The target is the bacterial ATP-dependent Clp protease adapter protein ClpS.

Target sequence: MPNHRLSSTDVRPAEVVDSGTDVAPDTDRPWIVLVWNDPINLMSYVTLVLQKLFGYSLEKATELMLDVHNKGRAVVSSGTREHAEFDVYRLHEHGLWATMQREDT

Starting nanobody, numbered sequentially along the chain: QVQLVESGGGLVQPGGSLRLSCAASGFTISDAFMYWVRQAPGKGPEWLSHMLPTSGYKKYTDSVKGRFTISRDNAKNTLYLQMNSLKPDDTAVYYCVAKLVTGPEPQYWGQGTQVTVSS

Predicted structure:
Amino acid sequence: MPNHRLSSTDVRPAEVVDSGTDVAPDTDRPWIVLVWNDPINLMSYVTLVLQKLFGYSLEKATELMLDVHNKGRAVVSSGTREHAEFDVYRLHEHGLWATMQREDT
Amino acid sequence: QVQLVESGGGLVQPGGSLRLSCAASGFTISDAFMYWVRQAPGKGPEWLSHMLPTSGYKKYTDSVKGRFTISRDNAKNTLYLQMNSLKPDDTAVYYCVAKLVTGPEPQYWGQGTQVTVSS
């Protein structure tokens, strides 16, 4: 049963080889990081920060920046809680308005 | 509702020490970016120190590094600033600030506590 792309492969239940202490983290619900529209920041600056912090191409960073301005926000990364917290921290250090939330429906 | 209440300010002589407290309610402080900010008369706000939520990583501005220590007590839901070797230039209103990791609200500020360093 294990297929890795969208779901665990199918052998996971059978890995009861040893004690299934299922304190296993519910870590497959990622946290998303959002950048919000802030009229103080120049559009070119937002684009530059997204490239610097996340390694986006100019085209992708521009697309995300336009989402910020046109839709009020954009998802700029996702990951574990601690990873998302670090991304929010770096965005704040660059003067951007950023938050995080669980990715849920 | 989110509230932040600072205490522990007062008058102190140069070289003295104070410990500021910030009691938080309406959220768990280990779920927020927590900051100490001060504002001296006629100056803009100076962001002194912060703690990251999960890791508790601490950072300080150069003007207070080595003299001030940020900490938190999660059981009391309280943030602290230990201030040592105080100087007249440290005279300001000190604010506790929280940026919650969730929600669209940008940040919450306490009412501030006055610290005066004077002979």

All structures and outcomes described here come from a prediction model rather than from measurement, and real binding may differ.

The first step replaces Pro53 with Lys in the binder's CDR2. The starting design, which serves as the parent, has no reliably placed complex, so the proline has no known partners. The variant is expected to be a weaker binder. It also lacks a dependable pose, leaving no contacts to explain the difference, and Pro53 stays.

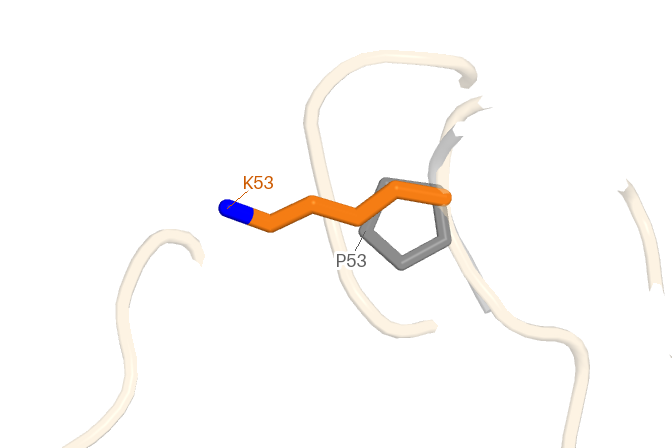
Pro53 to Lys, with the old side chain in gray and the new one in orange; target residues, blue in the close-ups, are too distant to appear here. In every panel, a dashed line is a polar contact in that particular model; the discussion ignores those that don't recur across predictions.

The second step changes CDR2 residue His50 to Met, again in a parent whose contacts cannot be assigned. A stronger binder is expected, and this variant becomes the parent. The nanobody now takes up a defined position on ClpS, with Met50 against Tyr89 in a target helix. A flexible, nonpolar side chain probably fits that aromatic ring better than the more polar histidine does.

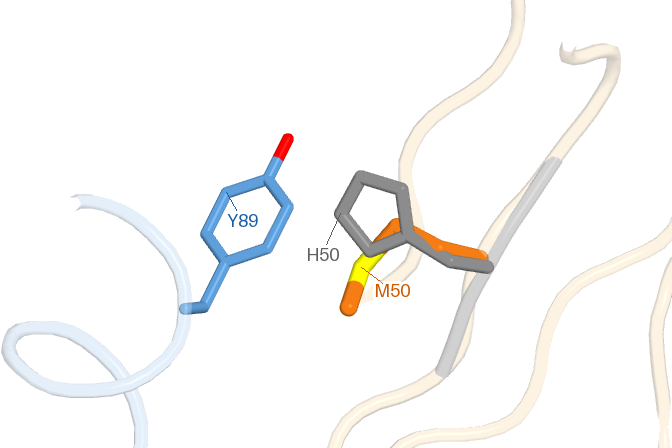
His50 to Met, shown with Tyr89 of the target.

Step three combines Leu52 to Ile in CDR2 with Thr102 to Leu in CDR3. Leu52 rests on the target's Glu85, Phe86 and Tyr89, while Thr102 only grazes its Thr99 and Met100. Together they are expected to give a weaker binder, and neither is kept. The complex is no longer placed with confidence. Isoleucine branches closer to the backbone and may fit the helix less well, but the larger residue at 102 could also be responsible.

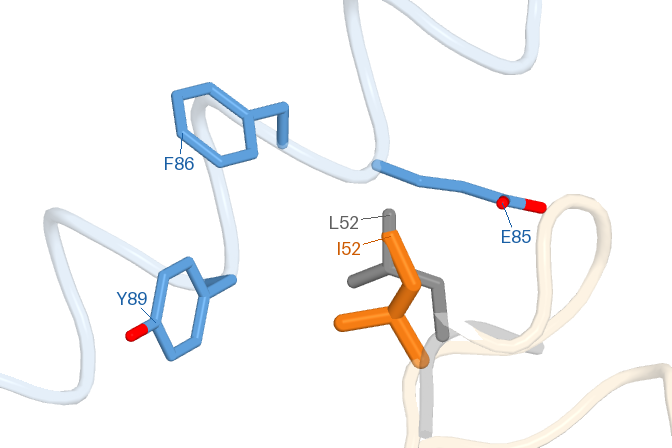
Leu52 to Ile, shown with the target's Glu85, Phe86 and Tyr89.

In step four, Phe33 of CDR1 becomes Trp. The phenylalanine lies against Glu85, Val88, Tyr89 and His92 of the target. Expected binding is about the same, so the parent is unchanged. Tryptophan adds a hydrogen bond to the backbone of Glu85 and reaches the target's Met100, but leaves His92. The binder's Val101 also loses its backbone-to-backbone hydrogen bond with Met100, so gains and losses may cancel.

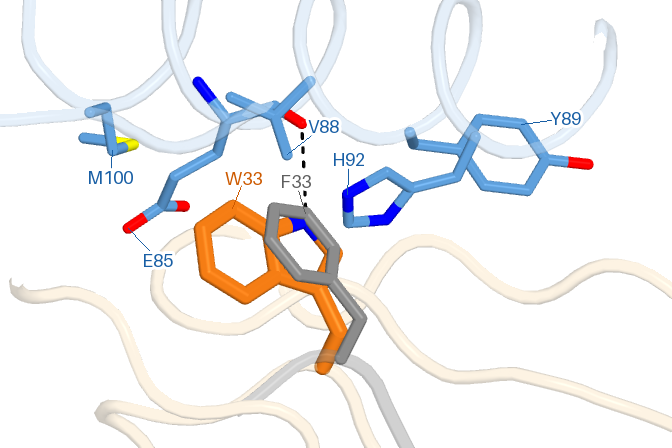
Phe33 to Trp, shown with the target's Glu85, Val88, Tyr89, His92 and Met100.

Step five replaces Ser30 with Gln in CDR1, where the serine's backbone forms a hydrogen bond to the target's Arg81. The variant is expected to bind much like the parent and is not carried forward. Glutamine keeps the same bond, as befits an interaction that does not use the side chain. Elsewhere, a salt bridge appears between the binder's Lys59 and the target's Glu93, without evident benefit.

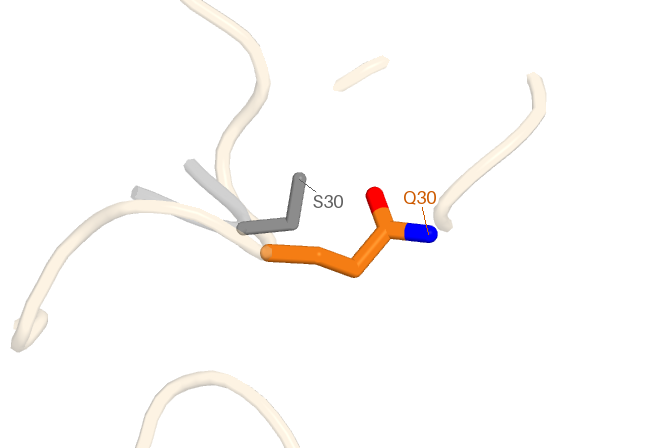
Ser30 to Gln, with no target residue near enough to be drawn.

The sixth step takes Thr54 to Gly in CDR2. This threonine leans on the target's Arg81 and hydrogen bonds to Glu85 through both its backbone and its side chain. The result is expected to be a far weaker binder, and Thr54 remains. No reliable pose is found. Glycine removes the hydroxyl and makes the loop more flexible, and either effect could loosen the hold on Glu85.

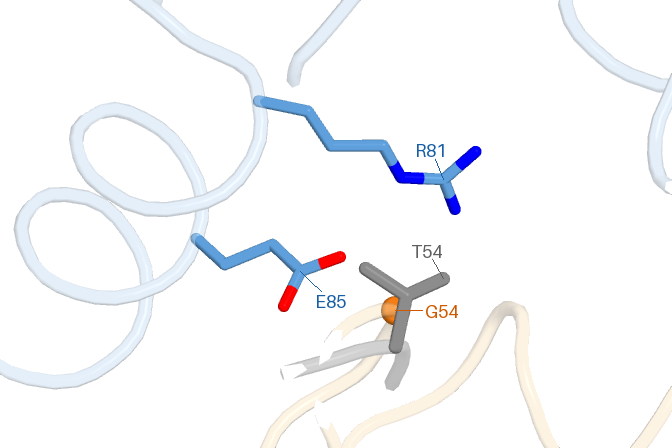
Thr54 to Gly, overlaid on the parent's pose with the target's Arg81 and Glu85.

Step seven returns to Pro53 to Lys, now in a parent where the proline sits against the target's Glu85. The prediction is for a much weaker binder, so the replacement is dropped. The variant has no well-defined position on the target. Although lysine could in principle pair with glutamate, the compact proline ring probably matters more, by shaping the turn that presents the neighboring hydrogen bonds.

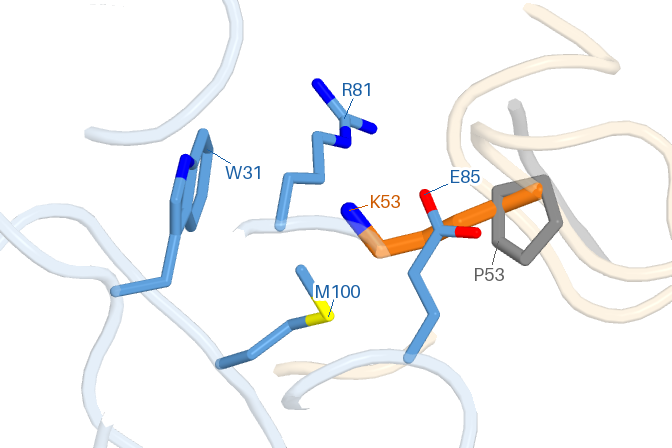
Pro53 to Lys, overlaid on the parent's pose with the target's Trp31, Arg81, Glu85 and Met100.

Step eight changes the same residue, Pro53 to Arg, at its contact with Glu85. This too is expected to be a far weaker binder, and proline is retained. Again the pose becomes uncertain. Both long, basic side chains give up proline's backbone restraint and would bring positive charge near the target's Arg81, which may outweigh any attraction to Glu85.

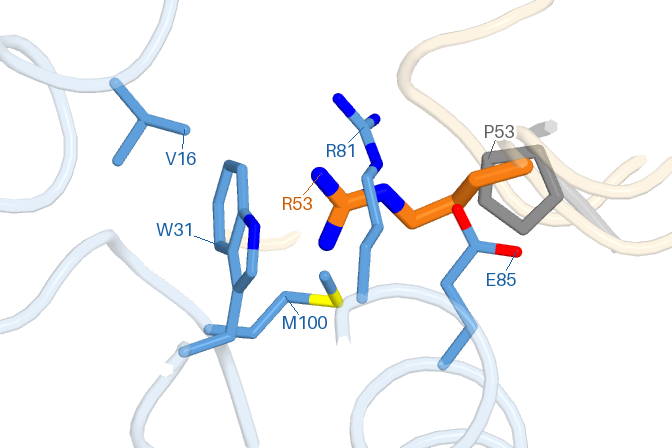
Pro53 to Arg, overlaid on the parent's pose with target residues including Trp31, Arg81, Glu85 and Met100.

Step nine pairs Thr54 to Ser in CDR2 with Gly103 to Asn in CDR3. Thr54 touches the target's Arg81 and hydrogen bonds to Glu85, whereas Gly103 only brushes Thr99. The variant is expected to be a far stronger binder, and both replacements enter the parent. The nanobody shifts on the target, and Ser54 preserves the threonine's interactions while adding a hydrogen bond to Arg81. Asn103 remains marginal at Thr99. Shedding a methyl group may let the hydroxyl settle better, and replacing glycine may steady CDR3, but their contributions cannot be separated.

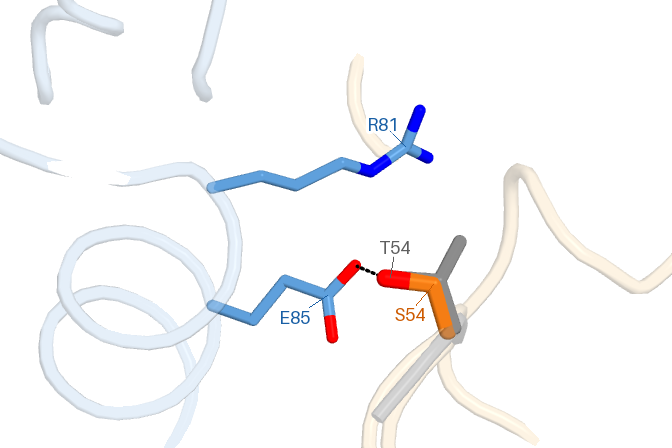
Thr54 to Ser, shown with the target's Arg81 and Glu85.

In step ten, Ser55 of CDR2 becomes Leu. The serine contacts the target's Glu82, and its backbone hydrogen bonds to Glu85. A much weaker binder is expected, and Ser55 stays. The complex cannot be placed reliably. A bulky hydrocarbon side chain is probably a poor match for this acidic patch and may push the loop away from it.

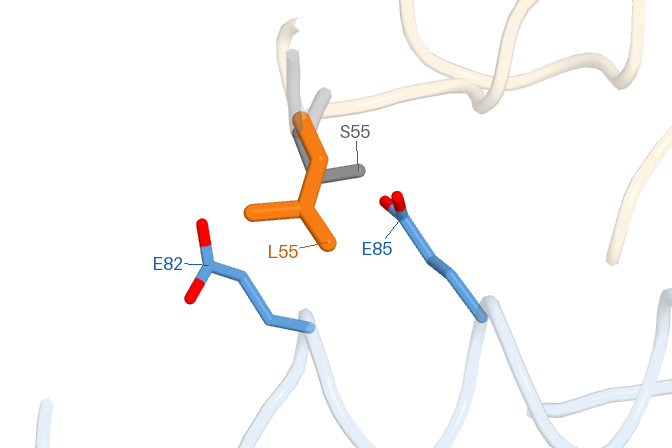
Ser55 to Leu, overlaid on the parent's pose with the target's Glu82 and Glu85.

Step eleven revisits Phe33 to Trp in the parent carrying Ser54 and Asn103. Phe33 still lies against the target's Glu85, Val88, Tyr89 and His92. This time the variant is expected to be a stronger binder, and it becomes the parent. Trp33 hydrogen bonds to the backbone of Glu85, presumably through the ring NH that phenylalanine lacks, and rests on Glu85, Val88 and Met100.

The pose moves as well. The binder's Pro104 comes onto the target's His92 as Lys99 leaves it, Tyr57 parts from Tyr89, and Ser55 loses its backbone bond to Glu85. Since the same replacement is neutral in step four, its value appears to depend on the surrounding loops, though the contacts do not fully explain why.

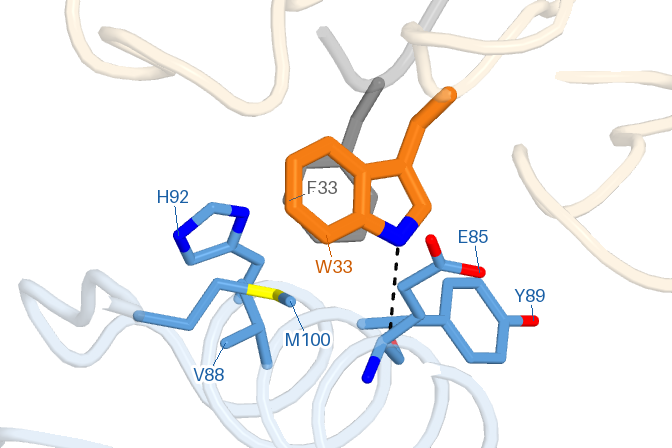
Phe33 to Trp, shown with the target's Glu85, Val88, Tyr89, His92 and Met100.

Step twelve makes two replacements in CDR2, Pro53 to Phe and Tyr57 to Asp. The proline touches the target's Glu85, and the tyrosine lies on Phe86. Expected binding is far weaker, and both are discarded. No dependable pose remains. Phenylalanine may crowd or reshape the turn, while aspartate removes an aromatic contact and adds negative charge near an acidic helix. Either could account for the loss.

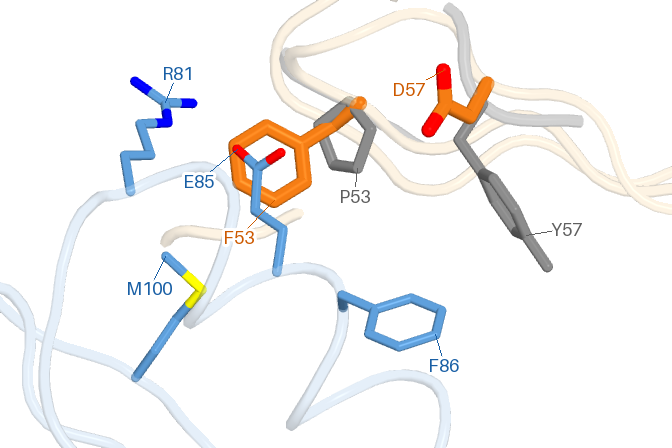
Pro53 to Phe and Tyr57 to Asp, overlaid on the parent's pose with the target's Arg81, Glu85, Phe86 and Met100.

Step thirteen joins Asp31 to Glu in CDR1 with Met50 to His in CDR2. Asp31 forms a salt bridge with the target's Arg81, and Met50 rests on Tyr89. This pair is expected to make a much weaker binder, so the parent stands. The pose is again unresolved. Restoring histidine reverses step two and is a plausible cause, but the longer glutamate is not tested alone and may also disturb the salt bridge.

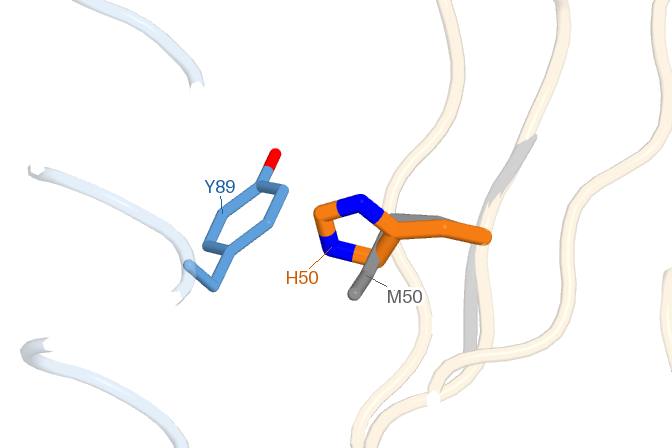
Met50 to His, overlaid on the parent's pose with the target's Tyr89.

The fourteenth step changes Ser54 to Asn. In the current parent, this CDR2 serine hydrogen bonds to the target's Glu85 through backbone and side chain. The outcome is an expected large drop in binding strength, and serine is kept. The variant has no trustworthy placement. Asparagine can donate hydrogen bonds, but its amide is larger and reaches farther, which suggests that the site needs a short hydroxyl side chain rather than polarity alone.

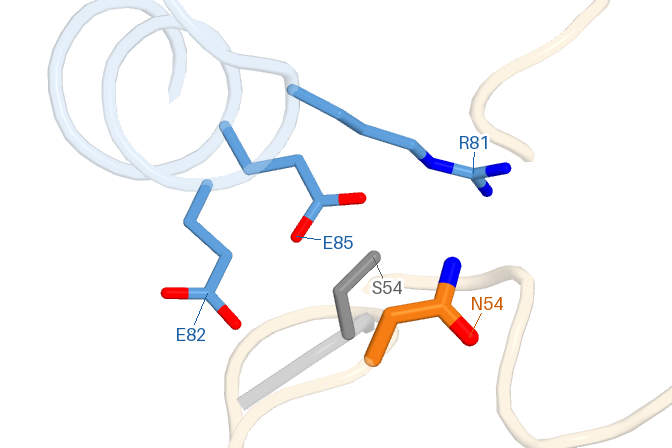
Ser54 to Asn, overlaid on the parent's pose with the target's Arg81, Glu82 and Glu85.

Step fifteen replaces Val101 with Ile in CDR3, where the valine sits against Met100 in a strand of the target. The variant is expected to be a stronger binder and takes over as the parent. Ile101 has the same partner. Its extra carbon probably fills the space beside the methionine more completely, while keeping valine's branched, nonpolar character.

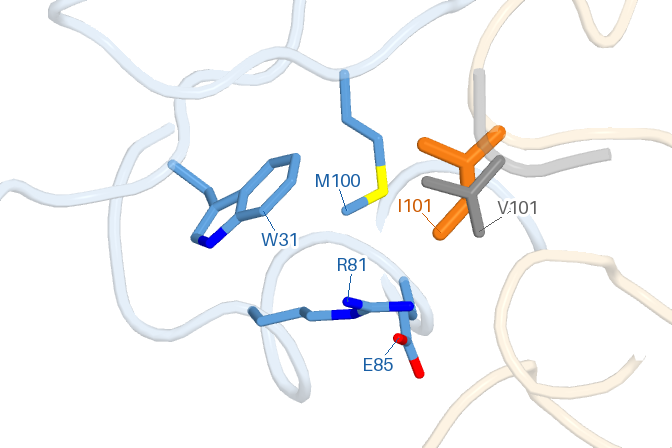
Val101 to Ile, shown with the target's Trp31, Arg81, Glu85 and Met100.

Step sixteen combines Asp31 to Ser in CDR1 with Ser54 to Ala in CDR2. Asp31 is salt-bridged to the target's Arg81, and Ser54 is hydrogen bonded to Glu85. A far weaker binder is expected, and neither replacement is adopted. The model no longer settles on a pose. The variant lacks both the charge facing Arg81 and the hydroxyl facing Glu85, so the loss cannot be assigned to one of them.

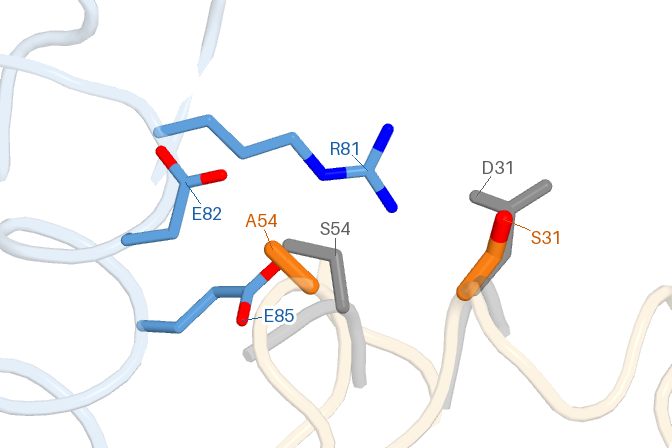
Ser54 to Ala and Asp31 to Ser, overlaid on the parent's pose with the target's Arg81, Glu82 and Glu85.

The best design is the parent from step fifteen, which carries Phe33 to Trp, His50 to Met, Thr54 to Ser, Val101 to Ile and Gly103 to Asn. It has a confidently modelled interface and is expected to be a far stronger binder than the starting nanobody.

Final sequence: QVQLVESGGGLVQPGGSLRLSCAASGFTISDAWMYWVRQAPGKGPEWLSMMLPSSGYKKYTDSVKGRFTISRDNAKNTLYLQMNSLKPDDTAVYYCVAKLITNPEPQYWGQGTQVTVSS

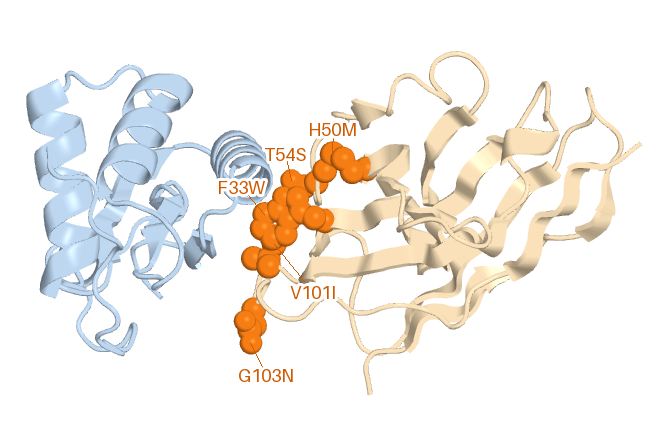
The final complex, with ClpS in pale blue, the nanobody in pale orange and the side chains that differ from the start as orange spheres.

On this target, the predictions favor a binder centered on Glu85 and its helix. The binder meets that glutamate with a short hydroxyl side chain at 54, preferably serine in the combination tested, a proline at 53 and the ring NH of Trp33. Nearby, the small Ser55 faces the target's Glu82, while the acidic Asp31 and the backbone of residue 30 engage Arg81.

Around this polar center, the predictions favor nonpolar and aromatic side chains. The binder's Met50, Leu52 and Tyr57 cover the target's Phe86 and Tyr89, Trp33 spans Val88 and Met100, and Ile101 also rests on Met100. At the edge, the binder's Pro104 contacts His92 and Thr99, and Glu105 hydrogen bonds to Trp97, though neither position is varied.

The replacements to avoid, by the same predictions, are long basic residues at 53, glycine or asparagine at 54, bulky leucine at 55 and histidine at 50. Changes at 31, 52, 57 and 102, along with Phe53 and Ala54, fare poorly only in pairs, so the evidence against each is less certain.